# Changing a nanobody against acylphosphatase

The target is acylphosphatase from Gemmatimonadota.

Target sequence: MESIHIEIRGRVQGVGFRWFVVEKAEELSLAGWVRNTSHGSVEIAAAGQRDALERFEAAMKPGPRGARVEEVRRLAAITPDSLPARFEIVR

Starting nanobody, numbered sequentially along the chain: QVQLQESGGGLVQAGGSLRLSCAASGSITSINDMGWYRQAPGKEREFVATITSGGITNYADSVKGRFTISRDNAKNTVYLQMNSLKPEDTAVYYCAVWVEPPGNPRVLRAYWGQGTQVTVSS

Modelled complex:
């Protein structure tokens, strides 16, 4: 069980990005959460199998239709066990 | 900085094929993903295809089965083979790369090329 914690910057709010993230996380059986930040980015924490996390992270760069991802930042590590087992949108 | 050089665009009849290429150079610690986006007149730039350094691909639904992305990591070059072209594929095609800038390994930043025109006539 591994984890990622990232912030996605660009044209990423108001374009269905959080729903896209939930859909991908469910397809890949990932635990974790996604949220919109107050400064216009999307923050994601996810945990699961290494292969699944690699596919998940790769999908975040194109994002949903209407998104334009300009930057992906790694954030402080999160323990996999601390993440919600059912992937959810949080505030 | 990072320079991107696209080539391979042009005018082609519907049903035809084109192959785009894009070479990346400059101040590059590592290239993560490479890809292609396109923008038709009066529309927003949209995703076409991406490929990771390990070969994981993603395609827009509108191009699946017709377009194939590939890359040559030794040459820092990405390719887009476009088959069965339709007038709706007419756009400026932009190369994109996600690059780890020097001295900042926690960040991947996107860079775009100047674009190459693809025109598909009916």
């Amino acid at each position: 069980m591994e984890s990622i914690h990232i912030e996605i910057r660009g044209r990423v709010q108001g374009v269905g990005f959080r729903w896209f993230v939930v859909e991908k996380a469910e397809e890949l059986s990932l635990a974790g959460w996604v949220r919109n930040t107050s400064h216009g980015s999307v923050e994601i924490a996810a945990a699961g199998q290494r292969d699944a996390l690699e596919r998940f992270e790769a999908a975040m760069k194109p994002g949903p239709r209407g998104a334009r991802v300009e930057e992906v930042r790694r954030l402080a590590a999160i323990t996999p066990d601390s993440l919600p087992a059912r992937f959810e949108i949080v505030r | 900085q990072v320079q991107l050089q696209e080539s391979g665009g042009g005018l082609v009849q519907a049903g035809g094929s084109l192959r785009l290429s894009c070479a990346a150079s400059g101040s590059i610690t590592s290239i993560n993903d490479m890809g292609w986006y396109r923008q038709a007149p009066g529309k927003e730039r949209e995703f076409v295809a991406t490929i990771t350094s390990g070969g994981i691909t993603n395609y827009a639904d509108s191009v699946k089965g017709r377009f194939t992305i590939s890359r040559d990591n030794a040459k820092n070059t990405v390719y887009l083979q476009m088959n069965s072209l339709k007038p709706e594929d007419t756009a400026v095609y932009y190369c994109a790369v996600w690059v780890e800038p020097p001295g900042n390994p926690r960040v991947l930043r996107a860079y775009w090329g100047q674009g190459t025109q693809v025109t598909v006539s009916s």

All structures and effects on binding were computed rather than measured.

1. W98M, R106W and R109Y, in the nanobody's CDR3, left predicted affinity about the same. The binding pose changed, however. Position 98 moved from target K61 to R18, W19 and I89, position 106 switched its backbone hydrogen bond from target R74 to R91, and position 109 traded a salt bridge with target E71 for contacts with R86 and E88. The starting design remained the parent, the best design so far.

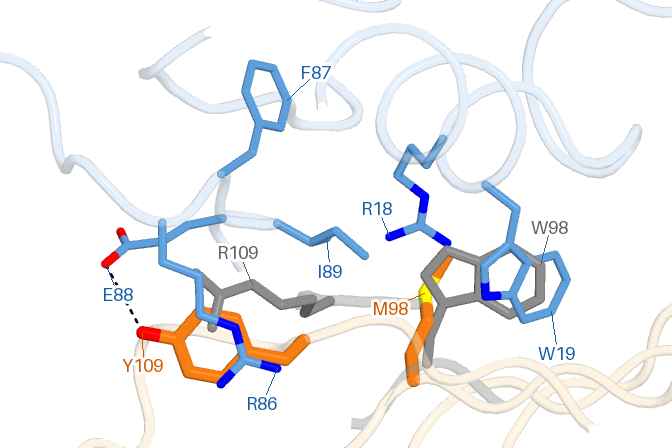
R109Y and W98M near target R18, W19, E88 and I89, with the parent overlaid on the new pose (old side chains gray, new orange, target blue). Throughout, dashed lines are the polar contacts of just the one model drawn; a bond that most other predictions lack is treated as absent in the text.

2. I56D, in CDR2, sharply decreased predicted affinity. The isoleucine had rested against E54 in a target helix, and the candidate could not be placed reliably. Putting a negative charge beside that glutamate probably replaced useful packing with repulsion.

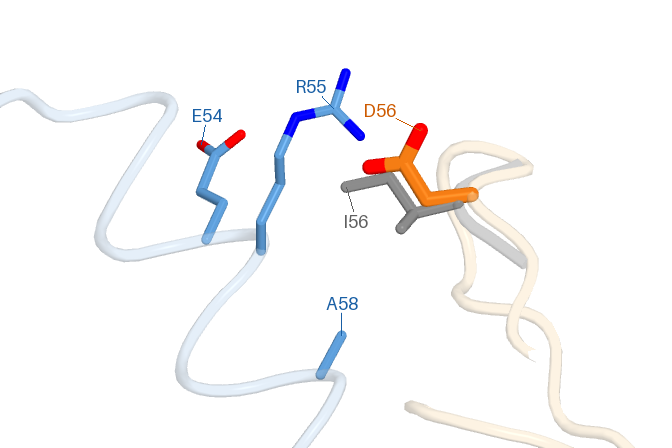
I56D overlaid on the parent's pose, beside target E54, R55 and A58.

3. The CDR3 changes W98Q, R106Q and V107Y caused a large decrease in predicted affinity. In the parent, W98 lay against target K61, R106 bonded to the backbone of target R74, and V107 touched target E71 and R73. No dependable pose emerged to show which change was responsible.

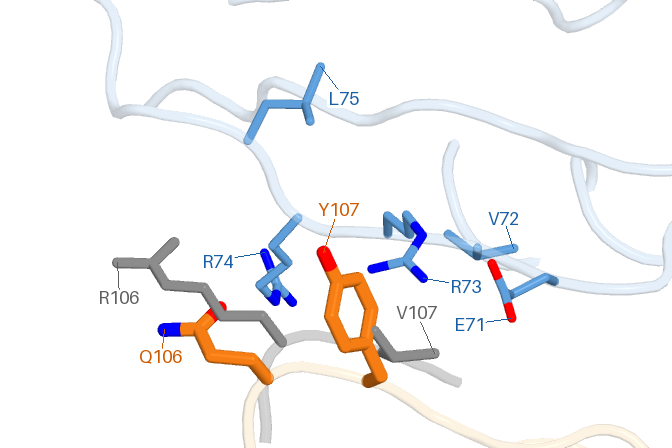
V107Y and R106Q overlaid on the parent's pose, along target E71 to L75.

4. D33A, in CDR1, increased predicted affinity. Alanine gave up the salt bridge to target K61 but still touched that lysine, while nanobody T52 gained contact with target A58. The smaller side chain may have let the surfaces settle together in this background. This candidate became the parent.

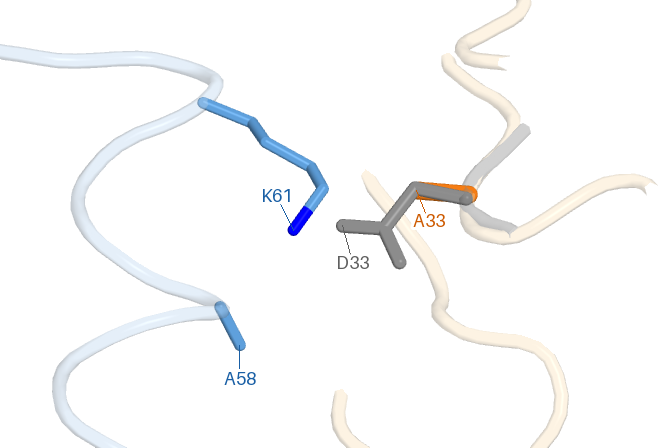
D33A beside target A58 and K61.

5. With N32F in CDR1 and W98N and V107K in CDR3, predicted affinity fell steeply. The parent's N32 had hydrogen-bonded to target K61, and its W98 had covered the same lysine. V107K also brought a positive charge to a position near target R73. Any of these could have mattered, but the pose was too uncertain to tell.

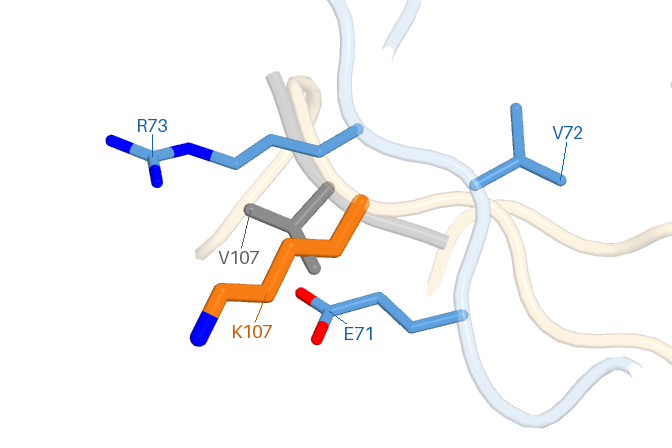
V107K with target E71, V72 and R73.

6. Pairing N58Y in CDR2 with L108V in CDR3 decreased predicted affinity. Where asparagine had only grazed target A58 and A59, tyrosine hydrogen-bonded to target K24 and lay against A59 and P62. Valine kept leucine's backbone bond to target V72. These contacts did not explain the decrease.

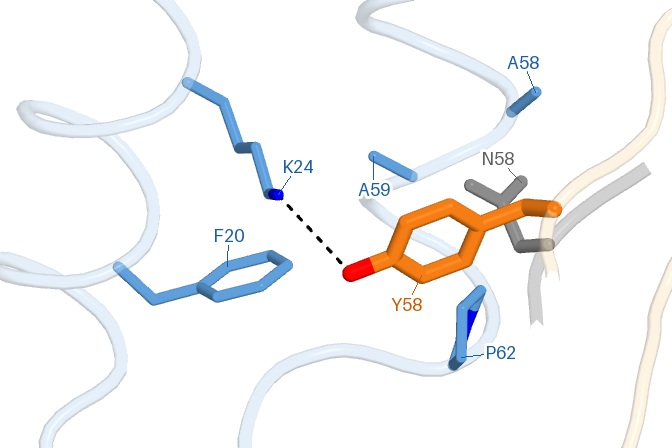
N58Y among target K24, A58, A59 and P62.

7. T57I in CDR2 and R106G in CDR3 together increased predicted affinity, and both were carried forward. Position 57 had no lasting target contact before or after. Glycine retained the backbone hydrogen bond to target R74, and a salt bridge appeared between nanobody E46 and target R65. Removing a positive charge near target R73 and R74 may have helped, though neither change was tested alone.

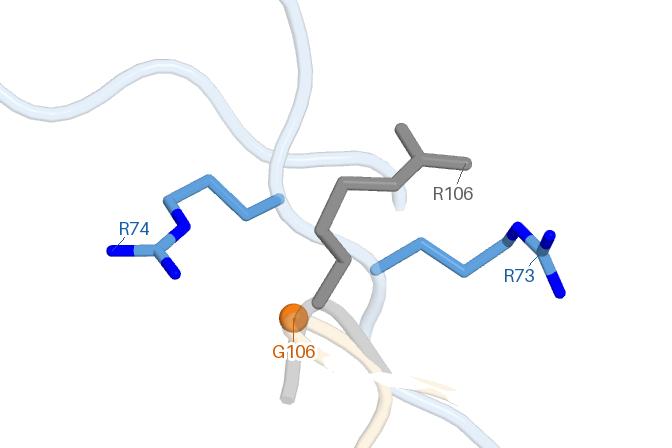
R106G beside target R73 and R74.

8. W98L, P102R and V107I, all in CDR3, greatly decreased predicted affinity and left no reliable pose. The parent's P102 had made no consistent target contact, whereas its W98 met target K61 and its V107 met target E71 and R73. Disturbed packing at 98 or 107 was therefore plausible, although losing proline could also have loosened the loop.

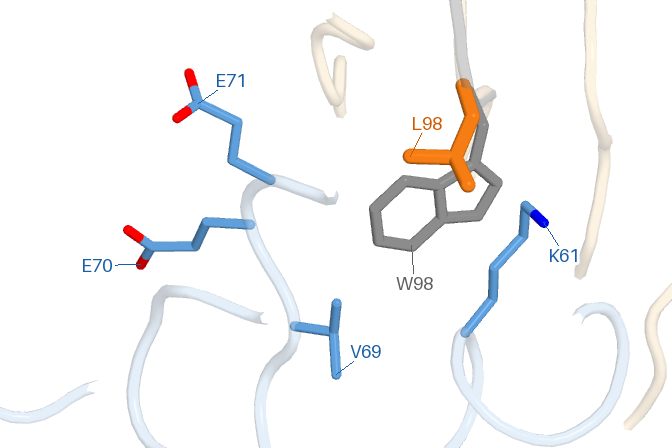
W98L overlaid on the parent's pose, near target K61 and V69 to E71.

9. W98F alone made little difference to predicted affinity. Phenylalanine preserved this CDR3 position's contact with target K61 and also reached V69, suggesting that a smaller aromatic ring could do the same job. The parent was kept.

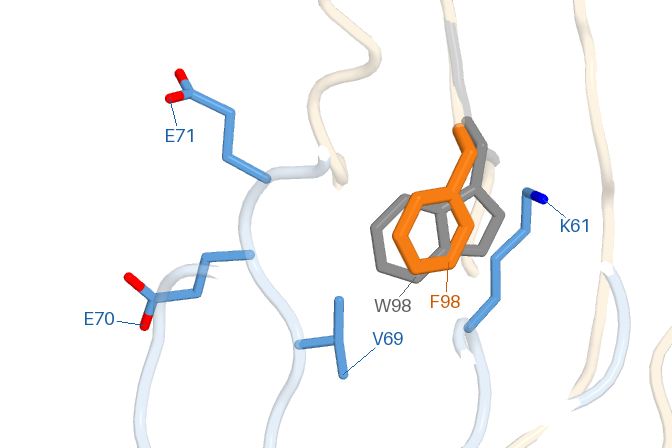
W98F with target K61 and V69 to E71.

10. Combining S30R in CDR1 with N58Y and W98F left predicted affinity essentially level, so the parent stayed. Position 30 still formed no stable target contact. Nanobody Y58 hydrogen-bonded to the backbone of target R55 and lay along R55, A58 and A59, while nanobody F98 met target K61 and V69. Losses may have offset these gains, including the bond from nanobody Y37 to the backbone of target K61.

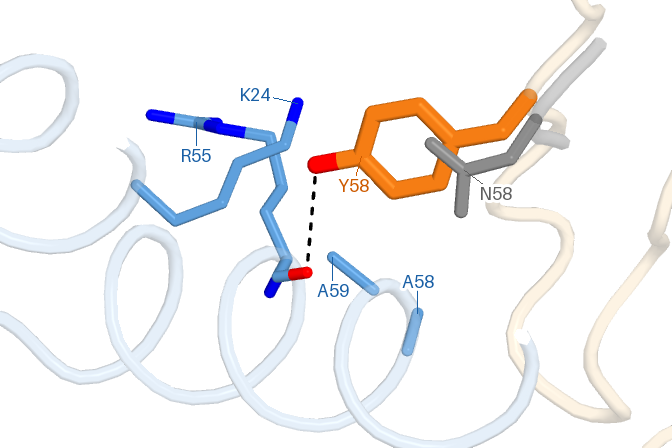
N58Y near target K24, R55, A58 and A59.

11. After the CDR3 changes W98L, V107I and A110P, predicted affinity dropped sharply. The nanobody adopted another pose, with these positions leaving target K61, E70, E71 and R73 for the area around I89. Nanobody A110 had formed a backbone hydrogen bond with target E70. Proline lacks a backbone NH and may have disrupted that pairing, but W98L and V107I had also been part of a large decrease in candidate 8.

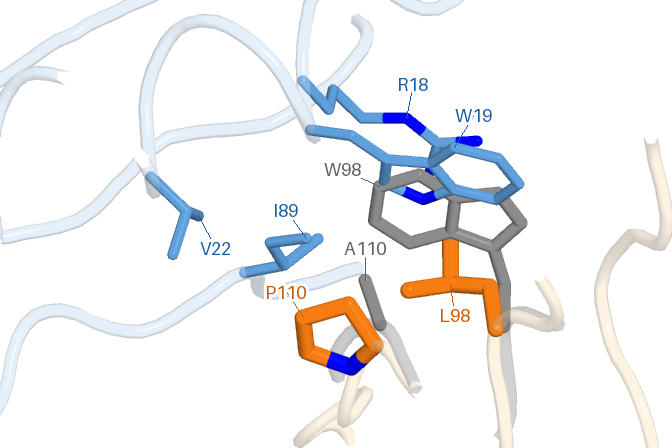
W98L and A110P near target W19 and I89, with the parent overlaid on the new pose.

12. A33D, N58Y and W98F increased predicted affinity, giving a new parent. The restored aspartate regained its salt bridge to target K61, the tyrosine bonded to the backbone of target R55 and covered A58 and A59, and the phenylalanine touched target K61 and V69. Nanobody Y37 lost its bond to target K61, and nanobody T52 and I56 lost contact with target A58. Since removing this aspartate had helped in candidate 4, its value probably depended on the surrounding residues.

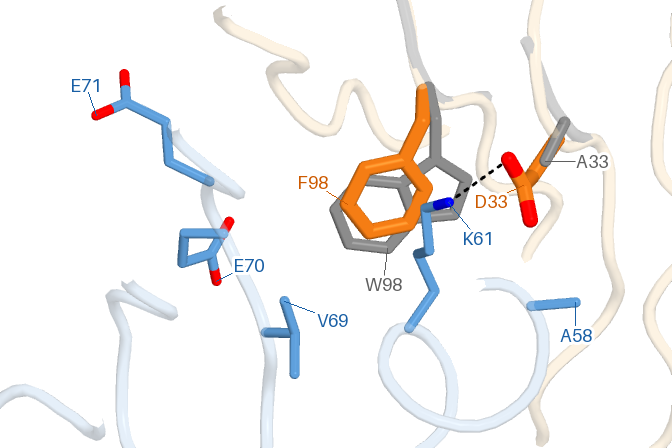
W98F and A33D with target A58, K61 and V69.

13. D33E in CDR1 and L108D in CDR3 produced a large decrease in predicted affinity. Both new side chains formed salt bridges with target K61, and position 108 kept its backbone bond to target V72, but nanobody N32 lost its hydrogen bond to that lysine. Crowding acids together and stripping away their water may have cost more than the added salt bridge returned.

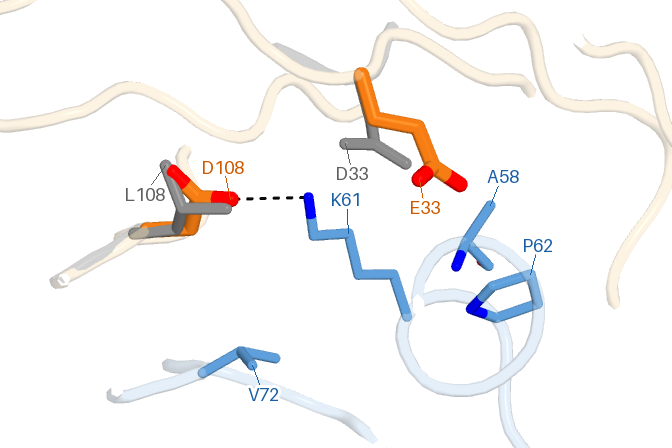
L108D and D33E around target A58, K61, P62 and V72.

14. With Y58S in CDR2 and R109K and A110L in CDR3, predicted affinity decreased greatly. Serine lost the tyrosine's contacts with the target helix, and lysine touched target E71 without arginine's salt bridge. Leucine maintained alanine's contacts with target E70. The losses at 58 and 109 were the likelier causes, though neither was isolated.

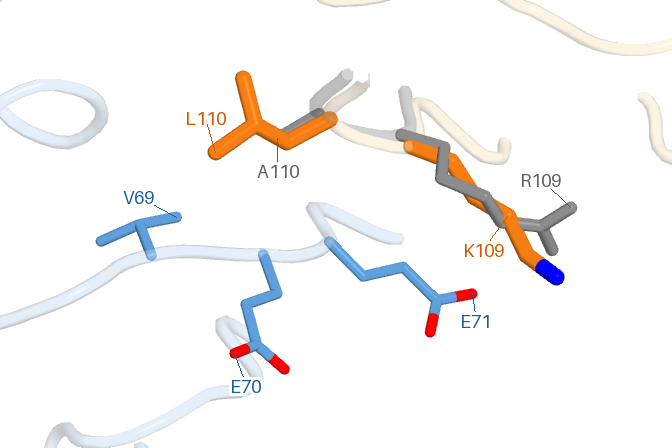
A110L and R109K along target V69, E70 and E71.

15. The single CDR3 change V107R sharply lowered predicted affinity. Valine had fitted against target E71 and R73. Arginine formed a salt bridge with the glutamate but placed its charge close to target R73. Repulsion and the loss of a compact nonpolar fit probably outweighed the new attraction.

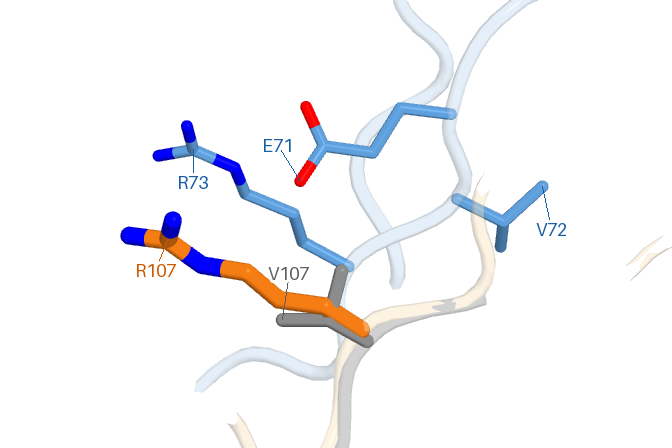
V107R beside target E71, V72 and R73.

16. F98W and A110K, both in CDR3, left predicted affinity roughly unchanged. Tryptophan extended the ring's contacts from target K61 and V69 to E70 and E71. Lysine kept the backbone bond to target E70 and added a hydrogen bond to the backbone of target V69, but lost alanine's packing. The added contacts brought no clear benefit, and the parent stood.

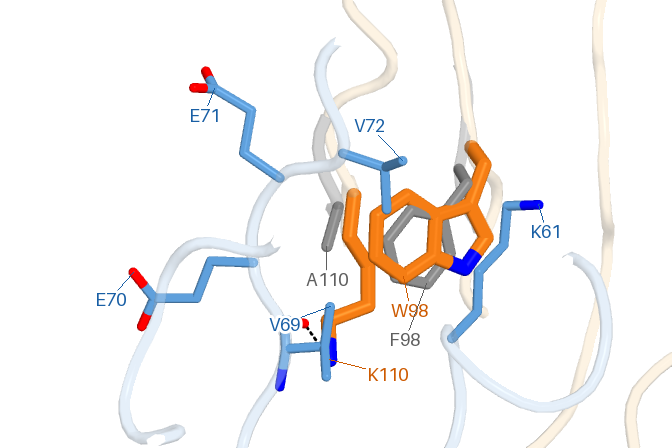
F98W and A110K with target K61 and V69 to V72.

Candidate 12 was the best design overall, with predicted affinity far above that of the start and a confidently modelled interface. It carried T57I, N58Y, W98F and R106G, with position 33 back at its original aspartate.

Final sequence: QVQLQESGGGLVQAGGSLRLSCAASGSITSINDMGWYRQAPGKEREFVATITSGGIIYYADSVKGRFTISRDNAKNTVYLQMNSLKPEDTAVYYCAVFVEPPGNPGVLRAYWGQGTQVTVSS

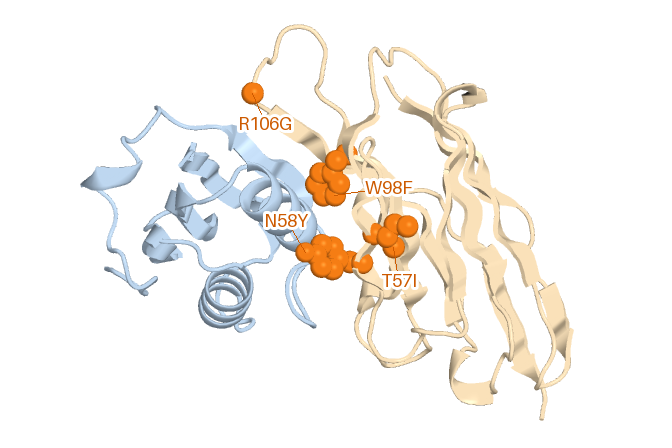
The final complex, with the target pale blue, the nanobody pale orange and side chains that differ from the start as orange spheres.

For this target, the predictions favor a CDR3 that pairs with an exposed strand, using the backbones of nanobody positions 106, 108 and 110 to bond to target R74, V72 and E70. Glycine suffices at 106, and arginine at 109 supplies a salt bridge to target E71. Valine is the safest choice at 107: every candidate that replaced it fared far worse, although only arginine was tested alone.

Around target K61, the predictions favor an aromatic ring at nanobody position 98, either phenylalanine or tryptophan, and a hydrogen-bonding asparagine at 32. Alanine or aspartate can suit 33, apparently depending on its neighbors. Along the target helix, they favor nonpolar I56 and, in the final combination, Y58 on the nanobody. Framework residues Y37, F47 and W112 complete the interface against target P62 and R68.

The predictions argue against aspartate at nanobody position 56 and arginine at 107. Less certainly, because these changes came in groups, they also discourage proline at 110, nonaromatic residues at 98 in this pose, and extra acids crowded around target K61.